The target is a DUF2513 domain-containing protein from Pseudomonas.

Target sequence (residues cited without a prefix): MKRDKELALRMLQVVQENADTEGMDLAHLRGALPGRHGVWTAEMIYHLGLLVEAGYLSKKAATDIDPTTVQLTWAGHDLIEQLMK

Starting antibody Fv (heavy chain H: and light chain L:, each numbered sequentially): VH: DVQLQESGPSLVKPSQTLSLTCSVTGDSNFLGWWSWIRKFPGNRLEYMGYVESDGSAYYNPSLKSRISITRDTSKNQYYLDLNSVTTEDTATYYCANGQGEYWGQGTLVTVSA VL: DIVLTQSPATLSVTPGNSVSLSCRASQSVETTLHWYQQKSHESPRLLIKYSRHRASGIPSRFRGRGRGTRFRLSINSVETEDFGMYFCQQGYTETDTFGGGTKLEIK

Predicted structure:
């Protein structure tokens, strides 16, 4: 599966626009991206994994009371700026 | 600012096709998806389906093959076709942007012999 | 399909008092649960998206909470313009669904 910089940029921008100090719910991230409602494609899962593993997003796993969230890191902000050049 | 306006017939006979148009001003169709929702007598809302900027459409299975939602990017218009209508399709029909921040005013369509 | 059950069907309140409206899903929708207001002869108005996030221009007296199957919309210090119908909607599955609504009326 190949990297899609446009999808990666869009994911980062959605988090930048919507996250508060506690981050952004993963379900909200899915709903803000195009495609069939409620369906994470393999491509979406792949790119989310790359962004988290590389440190552009941080991910906090769900608990009984809190949802899974993602948050934009400092490096993630830098990557947005780089990709928009 | 975005404005949506539904247009089409207010009266349709059973077995005919109900065709409605949603006209959008002040927005780019690149910014999301556009939905059709209807409200039956008795305040019951039904999400009918939506179309994305690339023309991909997704439908409520309860409407199966009798619904079609399409778009014309050159006119900033979105279309609903509902085939083989019955009196149970009598409702107020709304178009909305996919985020639900903008809705049309709604148009009442009565299906009657 | 996911069934959303709203309760109560009707809620009578004196302006200035606070209320809480319930929406219960037949299956988990995580946080993909939205709230709409609809007044007579008007289009629906988005109040809360993704369980707790107020839409643009929505007063802070409207607050949402919940995750999974149980959701609430709170209205602190109800104002006269708040009376009308309230609907929850889920977008978690491929088939979006609405609740049956709660009518908020003056006591």
């Amino acid at each position: 599966m190949k990297r899609d910089k446009e999808l990666a940029l869009r994911m980062l921008q959605v988090v930048q626009e919507n996250a508060d100090t506690e981050g952004m719910d993963l379900a909200h991230l899915r709903g803000a991206l195009p495609g069939r409602h409620g369906v994470w494609t393999a491509e979406m899962i792949y790119h989310l994994g790359l962004l988290v593993e590389a440190g552009y997003l941080s991910k906090k796993a769900a608990t009984d009371i809190d949802p899974t969230t993602v948050q934009l890191t400092w490096a993630g902000h830098d990557l947005i700026e780089q990709l928009m050049k | 600012d975005v404005q949506l306006q539904e247009s089409g017939p207010s009266l349709v006979k059973p077995s005919q096709t109900l065709s409605l148009t949603c006209s959008v001003t002040g927005d780019s169709n690149f910014l999301g998806w556009w939905s059709w929702i209807r409200k039956f007598p008795g305040n019951r809302l039904e999400y009918m389906g939506y179309v994305e900027s690339d023309g991909s459409a997704y439908y409520n299975p309860s409407l199966k093959s009798r619904i079609s939602i399409t778009r014309d990017t050159s006119k900033n218009q979105y279309y609903l076709d509902l085939n083989s209508v019955t009196t149970e399709d009598t409702a107020t029909y709304y178009c909305a942007n996919g985020q639900g921040e903008y809705w049309g005013q709604g148009t009442l369509v009565t299906v009657s012999a | 399909d996911i069934v959303l059950t709203q309760s109560p069907a009707t809620l009578s309140v004196t302006p200035g008092n606070s209320v809480s409206l319930s929406c219960r899903a037949s299956q988990s929708v995580e946080t993909t649960l939205h709230w709409y207001q609809q007044k007579s002869h008007e289009s629906p108005r988005l109040l809360i998206k993704y369980s707790r996030h107020r839409a643009s221009g929505i007063p802070s007296r409207f607050r949402g909470r919940g995750r999974g199957t149980r959701f609430r919309l709170s209205i602190n210090s109800v104002e006269t313009e708040d009376f009308g119908m309230y609907f929850c909607q889920q977008g978690y599955t491929e088939t979006d669904t609405f609740g049956g609504g709660t009518k908020l009326e003056i006591k």

Every structure described here, and every rise or fall in binding, is computed rather than measured.

Basically, H:Tyr58→Ser + L:Thr31→Ser pushes predicted binding downward. In CDR-H2, the tyrosine lies against the target's Gly35 and Arg36, which serine no longer steadily reaches. In CDR-L1, threonine hydrogen-bonds to Asp25 and rests on Pro67, whereas serine only grazes them. Neighboring backbone hydrogen bonds to Gly35 and His37 also go, suggesting that the smaller side chains loosen the fit. The starting sequence remains the working design.

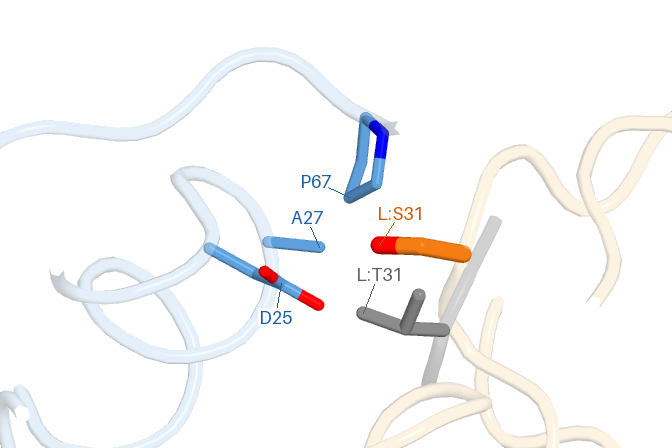
L:Thr31→Ser beside Asp25, Ala27 and Pro67, with the old side chain gray, the new one orange and target residues blue. Dashes in these pictures mark polar contacts in a single prediction; the text counts only contacts that most of the models share.

The L:Arg52→His + L:Asp96→His variant is predicted to lose much of its affinity. The CDR-L2 arginine forms a salt bridge with Asp25, and the CDR-L3 aspartate hydrogen-bonds to His37. Histidine, usually neutral, is probably a poor substitute for either charge. No reliable pose emerges, and the pair is dropped.

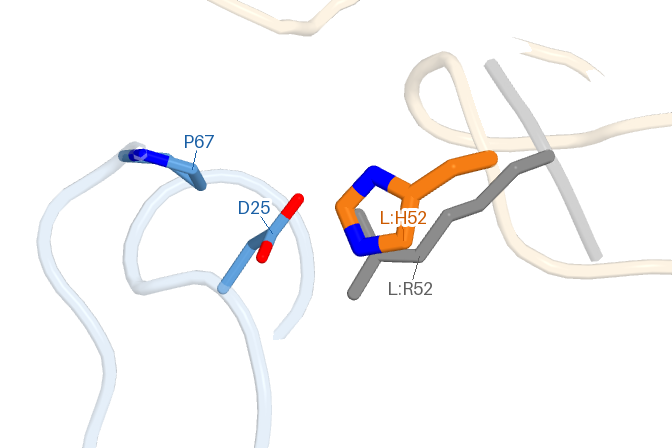
L:Arg52→His with target Asp25 and Pro67.

If the binder is edited by H:Tyr58→His + L:Tyr50→Gln, it is expected to bind far less strongly. L:Tyr50, in CDR-L2, covers Ala27 and His28 on a target helix. Glutamine lacks its broad aromatic face, and histidine offers Gly35 and Arg36 a smaller ring. The variant cannot be placed confidently, so both tyrosines stay.

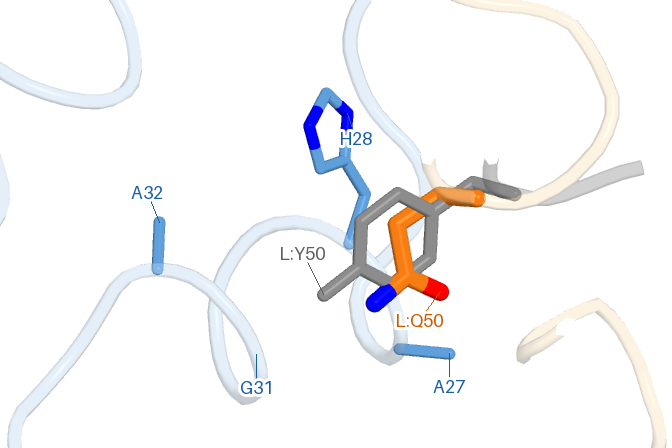
L:Tyr50→Gln with target Ala27, His28, Gly31 and Ala32.

Introducing L:Val29→Ile + L:Thr32→Ser lowers the predicted affinity. In CDR-L1, position 29 has no lasting target contact and position 32 just brushes Ala27, before and after. H:Tyr50 loses its hydrogen bond to the His37 backbone, but the local contacts do not explain why. Neither swap is kept.

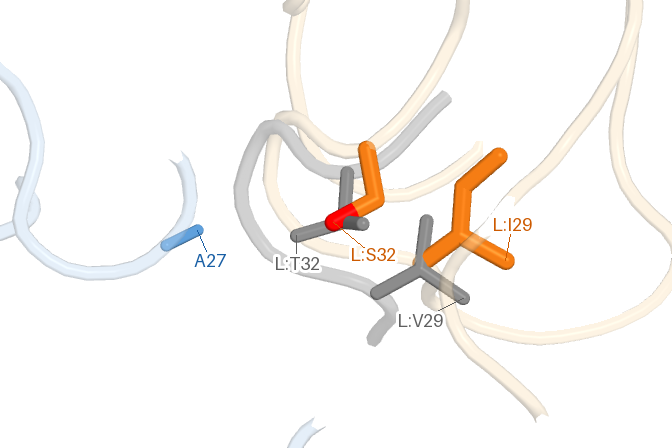
L:Val29→Ile + L:Thr32→Ser near target Ala27.

Basically, H:Tyr58→Phe + L:Glu30→Asp + L:Tyr50→Asn pushes predicted binding sharply downward. Phenylalanine preserves the ring that meets Gly35 and Arg36, and the CDR-L1 glutamate only skims Ala27. Removing the ring over Ala27 and His28 is the most drastic change and the likeliest cause, though no dependable pose confirms this. The working design stands.

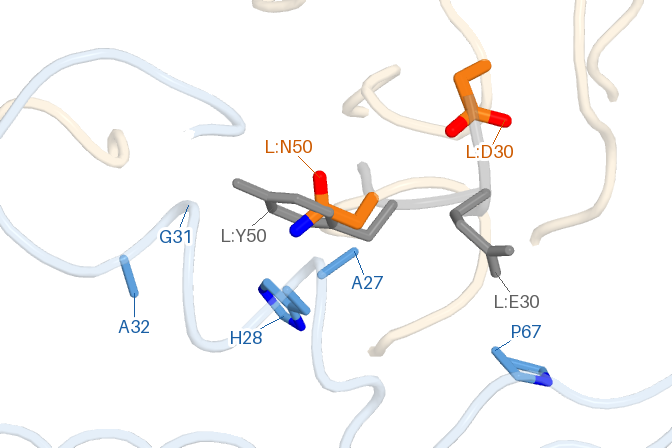
L:Tyr50→Asn + L:Glu30→Asp with target Ala27, His28, Gly31, Ala32 and Pro67.

The H:Tyr50→Thr + L:Tyr50→Arg variant suffers a large predicted loss of affinity. H:Tyr50, in CDR-H2, lies against His37 and hydrogen-bonds to the backbone of Gly35 and His37. Threonine is probably too short to do the same, while arginine replaces the light-chain ring with a flexible charge. The pose is unresolved and the variant is discarded.

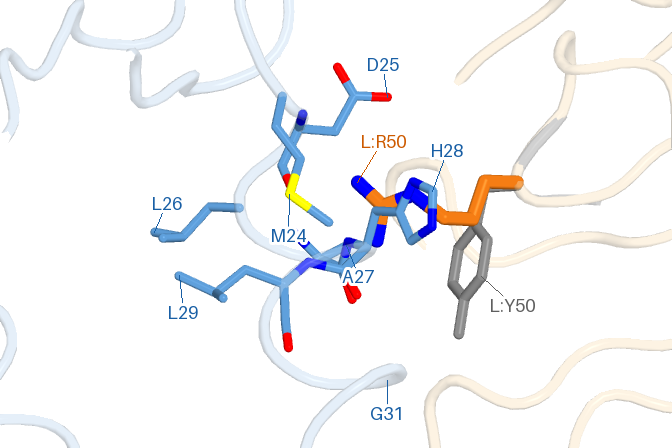
L:Tyr50→Arg laid onto the earlier design's pose, beside target Met24 through Leu29 and Gly31.

If the binder is edited by L:Arg52→Pro + L:Thr93→Phe, it is expected to bind much more weakly. Proline cannot form the Asp25 salt bridge and may distort CDR-L2. Phenylalanine adds bulk in CDR-L3, where threonine hardly meets His37. Without a trustworthy pose these remain inferences, and neither swap is retained.

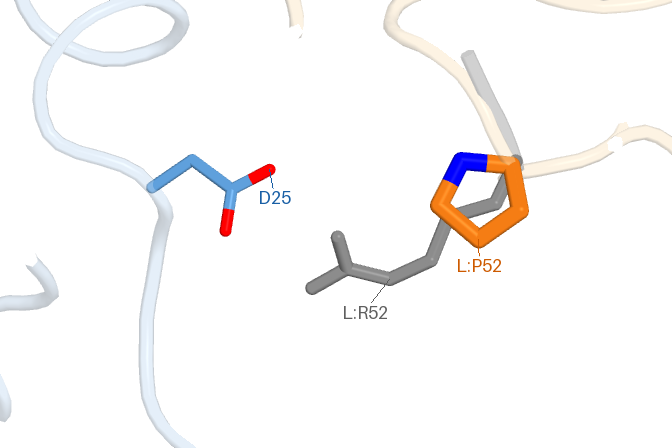
L:Arg52→Pro laid onto the earlier design's pose, near target Asp25.

Introducing L:Gly91→Ser + L:Asp96→Thr reduces the modelled affinity. Position 91, in CDR-L3, is marginal to His37 with either residue, but threonine gives up the aspartate's hydrogen bond to it, the more plausible cost. H:Tyr50 also loses its bond to the His37 backbone, and framework L:Arg67 slips off Pro67. The pair is set aside.

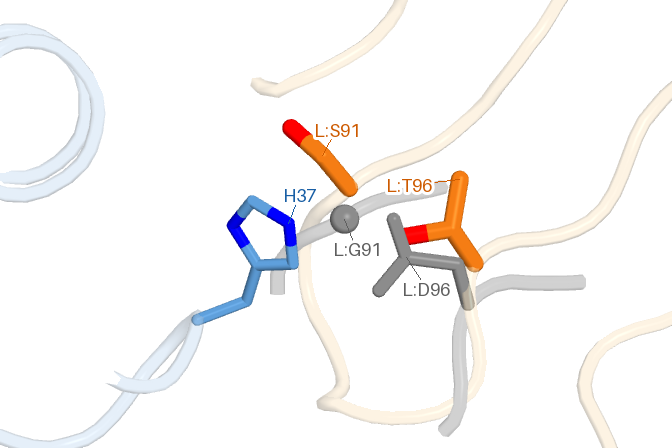
L:Gly91→Ser + L:Asp96→Thr beside target His37.

Basically, H:Tyr50→Trp + L:His53→Phe + L:Glu94→Lys drives predicted binding downward. The pose shifts, and the CDR-L2 phenylalanine meets Asn18, Ala19, Asp20 and His28, where histidine only grazed His28. However, tryptophan lies against His37 without tyrosine's backbone hydrogen bonds, and lysine abolishes the CDR-L3 salt bridge to Arg36. The added surface apparently cannot repay these polar losses, and nothing is carried forward.

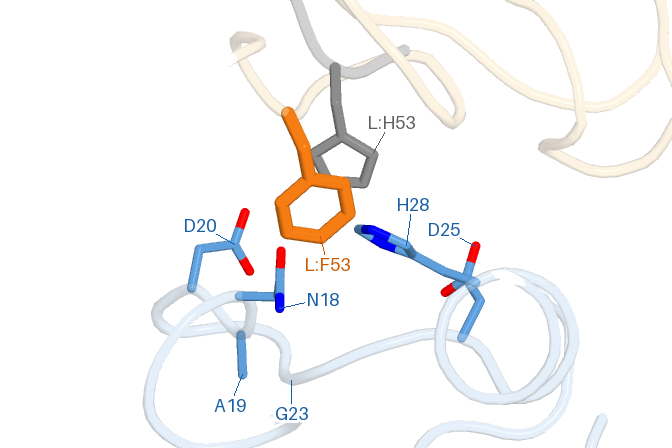
L:His53→Phe with target Asn18, Ala19, Asp20, Gly23, Asp25 and His28.

The H:Tyr50→Arg + H:Glu52→Ile + L:Thr31→Asn variant loses affinity heavily in the prediction. H:Glu52, in CDR-H2, rests on Pro34 and Gly35 and hydrogen-bonds to the Gly35 backbone, which isoleucine's side chain cannot do. The tyrosine at His37 and the threonine at Asp25 go too, so the causes are inseparable. No credible pose results, and the working design is unchanged.

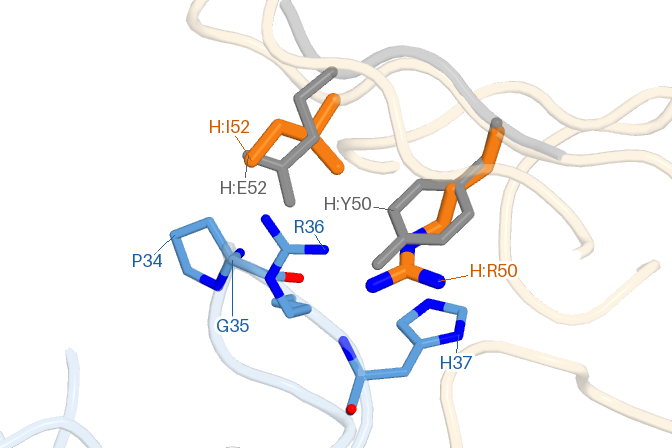
H:Tyr50→Arg + H:Glu52→Ile laid onto the earlier design's pose, beside target Pro34 through His37.

If the binder is edited by L:Thr93→Leu + L:Asp96→Arg, it is expected to bind less strongly. Leucine only skirts His37 and Gly38, while arginine loses the aspartate's hydrogen bond to His37. H:Tyr50 and H:Glu52 also shed backbone bonds, suggesting that both chains' contacts with this loop depend on each other. The swaps are rejected.

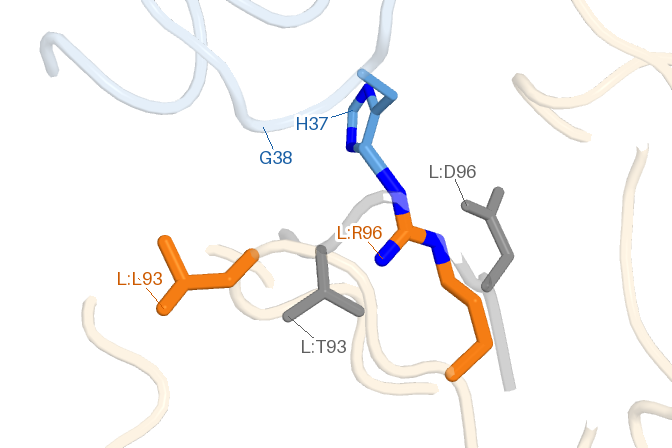
L:Thr93→Leu + L:Asp96→Arg with target His37 and Gly38.

Introducing H:Glu52→Arg + L:Thr32→Glu + L:Tyr50→Met greatly lowers the predicted affinity. Arginine reverses the charge facing Gly35, glutamate adds charge near Ala27, and methionine, though hydrophobic, lacks the flat ring that covers His28. Any of these could contribute. The pose is uncertain, and all are dropped.

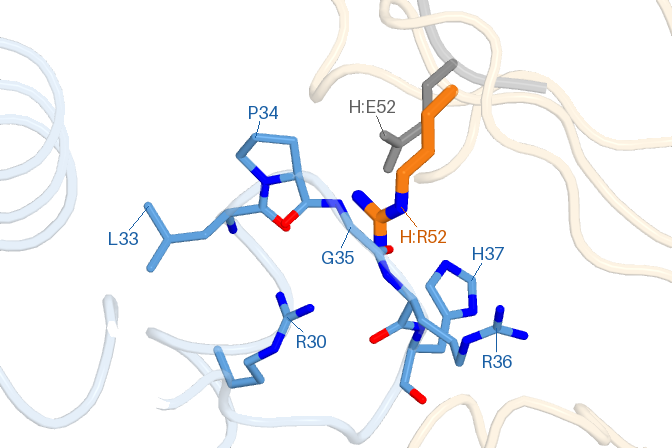
H:Glu52→Arg laid onto the earlier design's pose, beside target Arg30 and Leu33 through His37.

Basically, H:Trp33→Tyr + L:Glu94→Gln moves predicted binding downward. The CDR-H1 tryptophan sits against His37, but the smaller tyrosine makes no stable contact. Glutamine keeps glutamate's shape without its charge and loses the Arg36 salt bridge. H:Tyr50 also releases His37, so the grip on the loop appears broadly weakened. Both original residues stay.

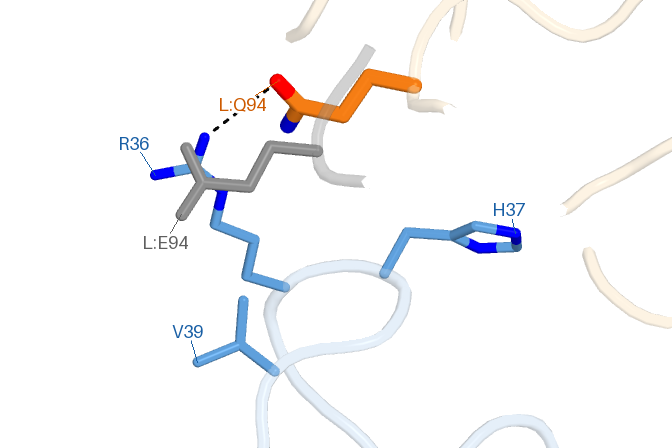
L:Glu94→Gln with target Arg36, His37 and Val39.

The H:Glu52→Asp + L:Tyr92→Asn variant gains predicted affinity. Aspartate keeps the Pro34 contact and the Gly35 backbone bond using a shorter, less flexible side chain, which may be cheaper to hold in place. In CDR-L3, asparagine replaces a ring that scarcely reached His37 and Gly38. L:Arg52 gains contact with Pro67, while L:Thr31 sits less closely against Asp25. Neither swap can be credited alone, and together they become the working design.

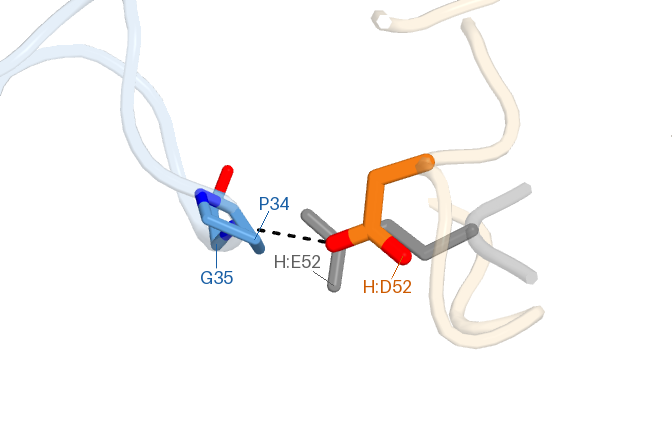
H:Glu52→Asp with target Pro34 and Gly35.

If this new design is edited by H:Leu31→Ser + L:Asn92→Asp + L:Asp96→Ser, it is expected to bind more weakly. The CDR-H1 position stays clear of the target. L:Asp92 gains a backbone hydrogen bond with His37, but L:Ser96 loses contact with it, and H:Tyr50 loses its bond to Gly35. New contacts with Asp20 and His28 evidently do not compensate, and the swaps are not kept.

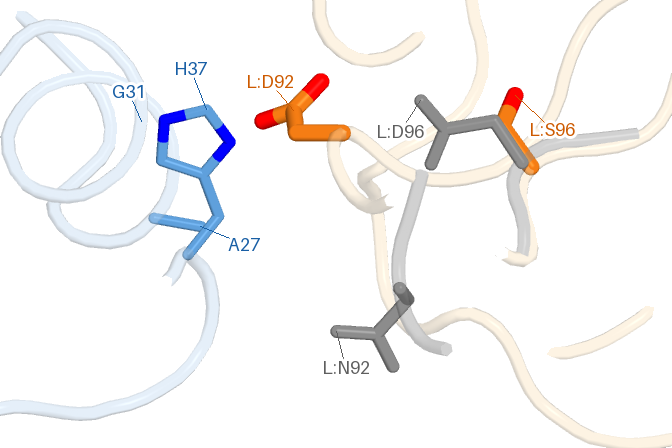
L:Asn92→Asp + L:Asp96→Ser, with the old binder laid onto the new pose, near target Ala27, Gly31 and His37.

Introducing H:Ser53→Arg + L:Arg52→Val + L:Thr93→Asn lowers the computed affinity. The new CDR-H2 arginine hydrogen-bonds to the Ala32 backbone and lies on Pro34, which serine only brushed, while position 93 remains peripheral. Valine, however, forfeits both the Asp25 salt bridge and the Pro67 contact, probably the greater effect. The working design stands.

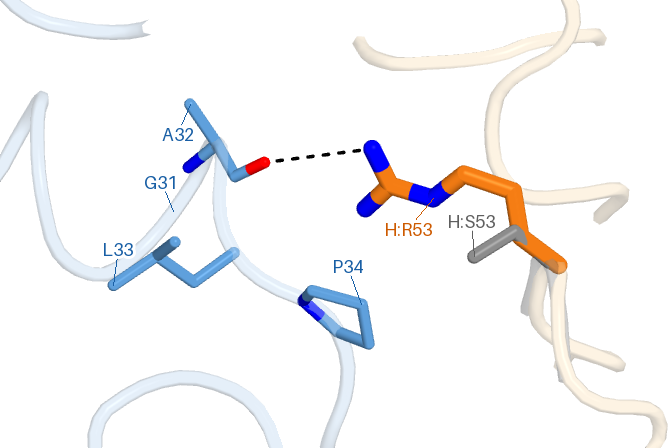
H:Ser53→Arg with target Gly31 through Pro34.

Basically, L:Thr32→Ala + L:His53→Lys pushes predicted binding upward. Alanine grazes Ala27 as threonine did, and lysine skims His28 where histidine, in the working design, skimmed Asp25. A positive charge might suit the nearby Asp20 and Asp25, but no salt bridge appears and the contacts leave the gain unexplained. Both swaps join the working design.

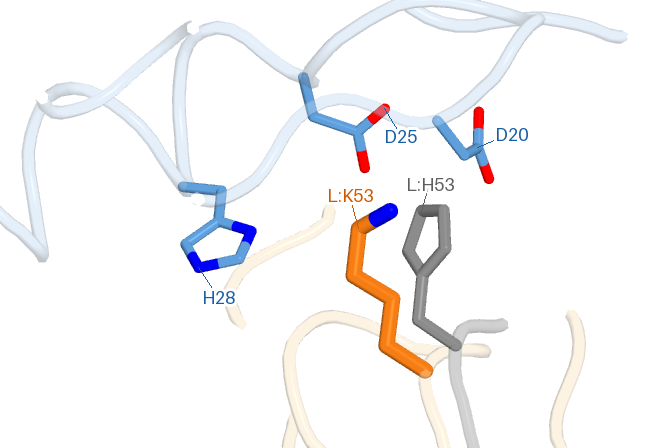
L:His53→Lys with target Asp20, Asp25 and His28.

The L:Glu30→Asp + L:Lys49→Ile + L:Gly91→Ser variant gains affinity in the prediction. Positions 30 and 91 keep their faint contacts with Ala27 and with His37 and Gly38, while the framework isoleucine now brushes His28. L:Lys53 gains a hydrogen bond to the Asn18 backbone, a possible source of the improvement. L:Asp30 and L:Ser91 both appeared in unfavorable rounds, so a losing combination need not condemn each member. All three are kept.

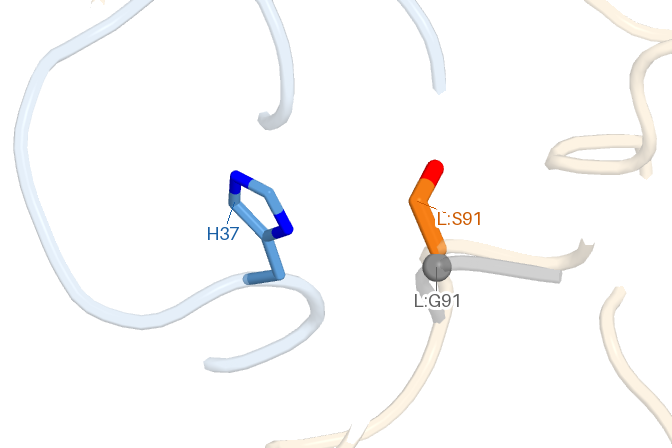
L:Gly91→Ser beside target His37.

This is the best design overall, with a confidently modelled interface and far stronger predicted binding than the start. It carries H:Glu52→Asp + L:Glu30→Asp + L:Thr32→Ala + L:Lys49→Ile + L:His53→Lys + L:Gly91→Ser + L:Tyr92→Asn.

Final sequence: VH: DVQLQESGPSLVKPSQTLSLTCSVTGDSNFLGWWSWIRKFPGNRLEYMGYVDSDGSAYYNPSLKSRISITRDTSKNQYYLDLNSVTTEDTATYYCANGQGEYWGQGTLVTVSA VL: DIVLTQSPATLSVTPGNSVSLSCRASQSVDTALHWYQQKSHESPRLLIIYSRKRASGIPSRFRGRGRGTRFRLSINSVETEDFGMYFCQQSNTETDTFGGGTKLEIK

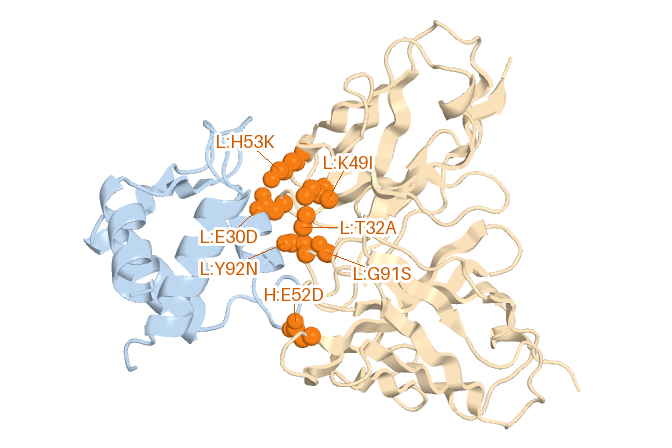
The whole final complex, with the target pale blue, the binder pale orange and side chains that differ from the start as orange spheres.

For this target, the predictions favor surrounding the Pro34–His37 loop with rings and acids. H:Trp33 and H:Tyr50 supply aromatic faces for His37, and H:Tyr58 does so for Gly35 and Arg36. The H:Tyr50 hydroxyl and a short acid at H:52 suit the exposed backbone, while L:Glu94 pairs with Arg36 and L:Asp96 bonds to His37.

Beyond that loop, they favor L:Tyr50 over Ala27 and His28, L:Arg52 and L:Thr31 at Asp25, and L:Lys53 reaching Asn18. L:Arg67, never varied, bonds to the Thr63 backbone and lies on Asp66 and Pro67.

Because swaps always come in groups, individual preferences are inferred. The modelled outcomes argue against removing the core rings, especially L:Tyr50, neutralizing or reversing the charges that meet Asp25, Gly35, Arg36 and His37, or trading an established polar contact for new surface. The predicted gains come with conservative change in the core and freer change at its rim.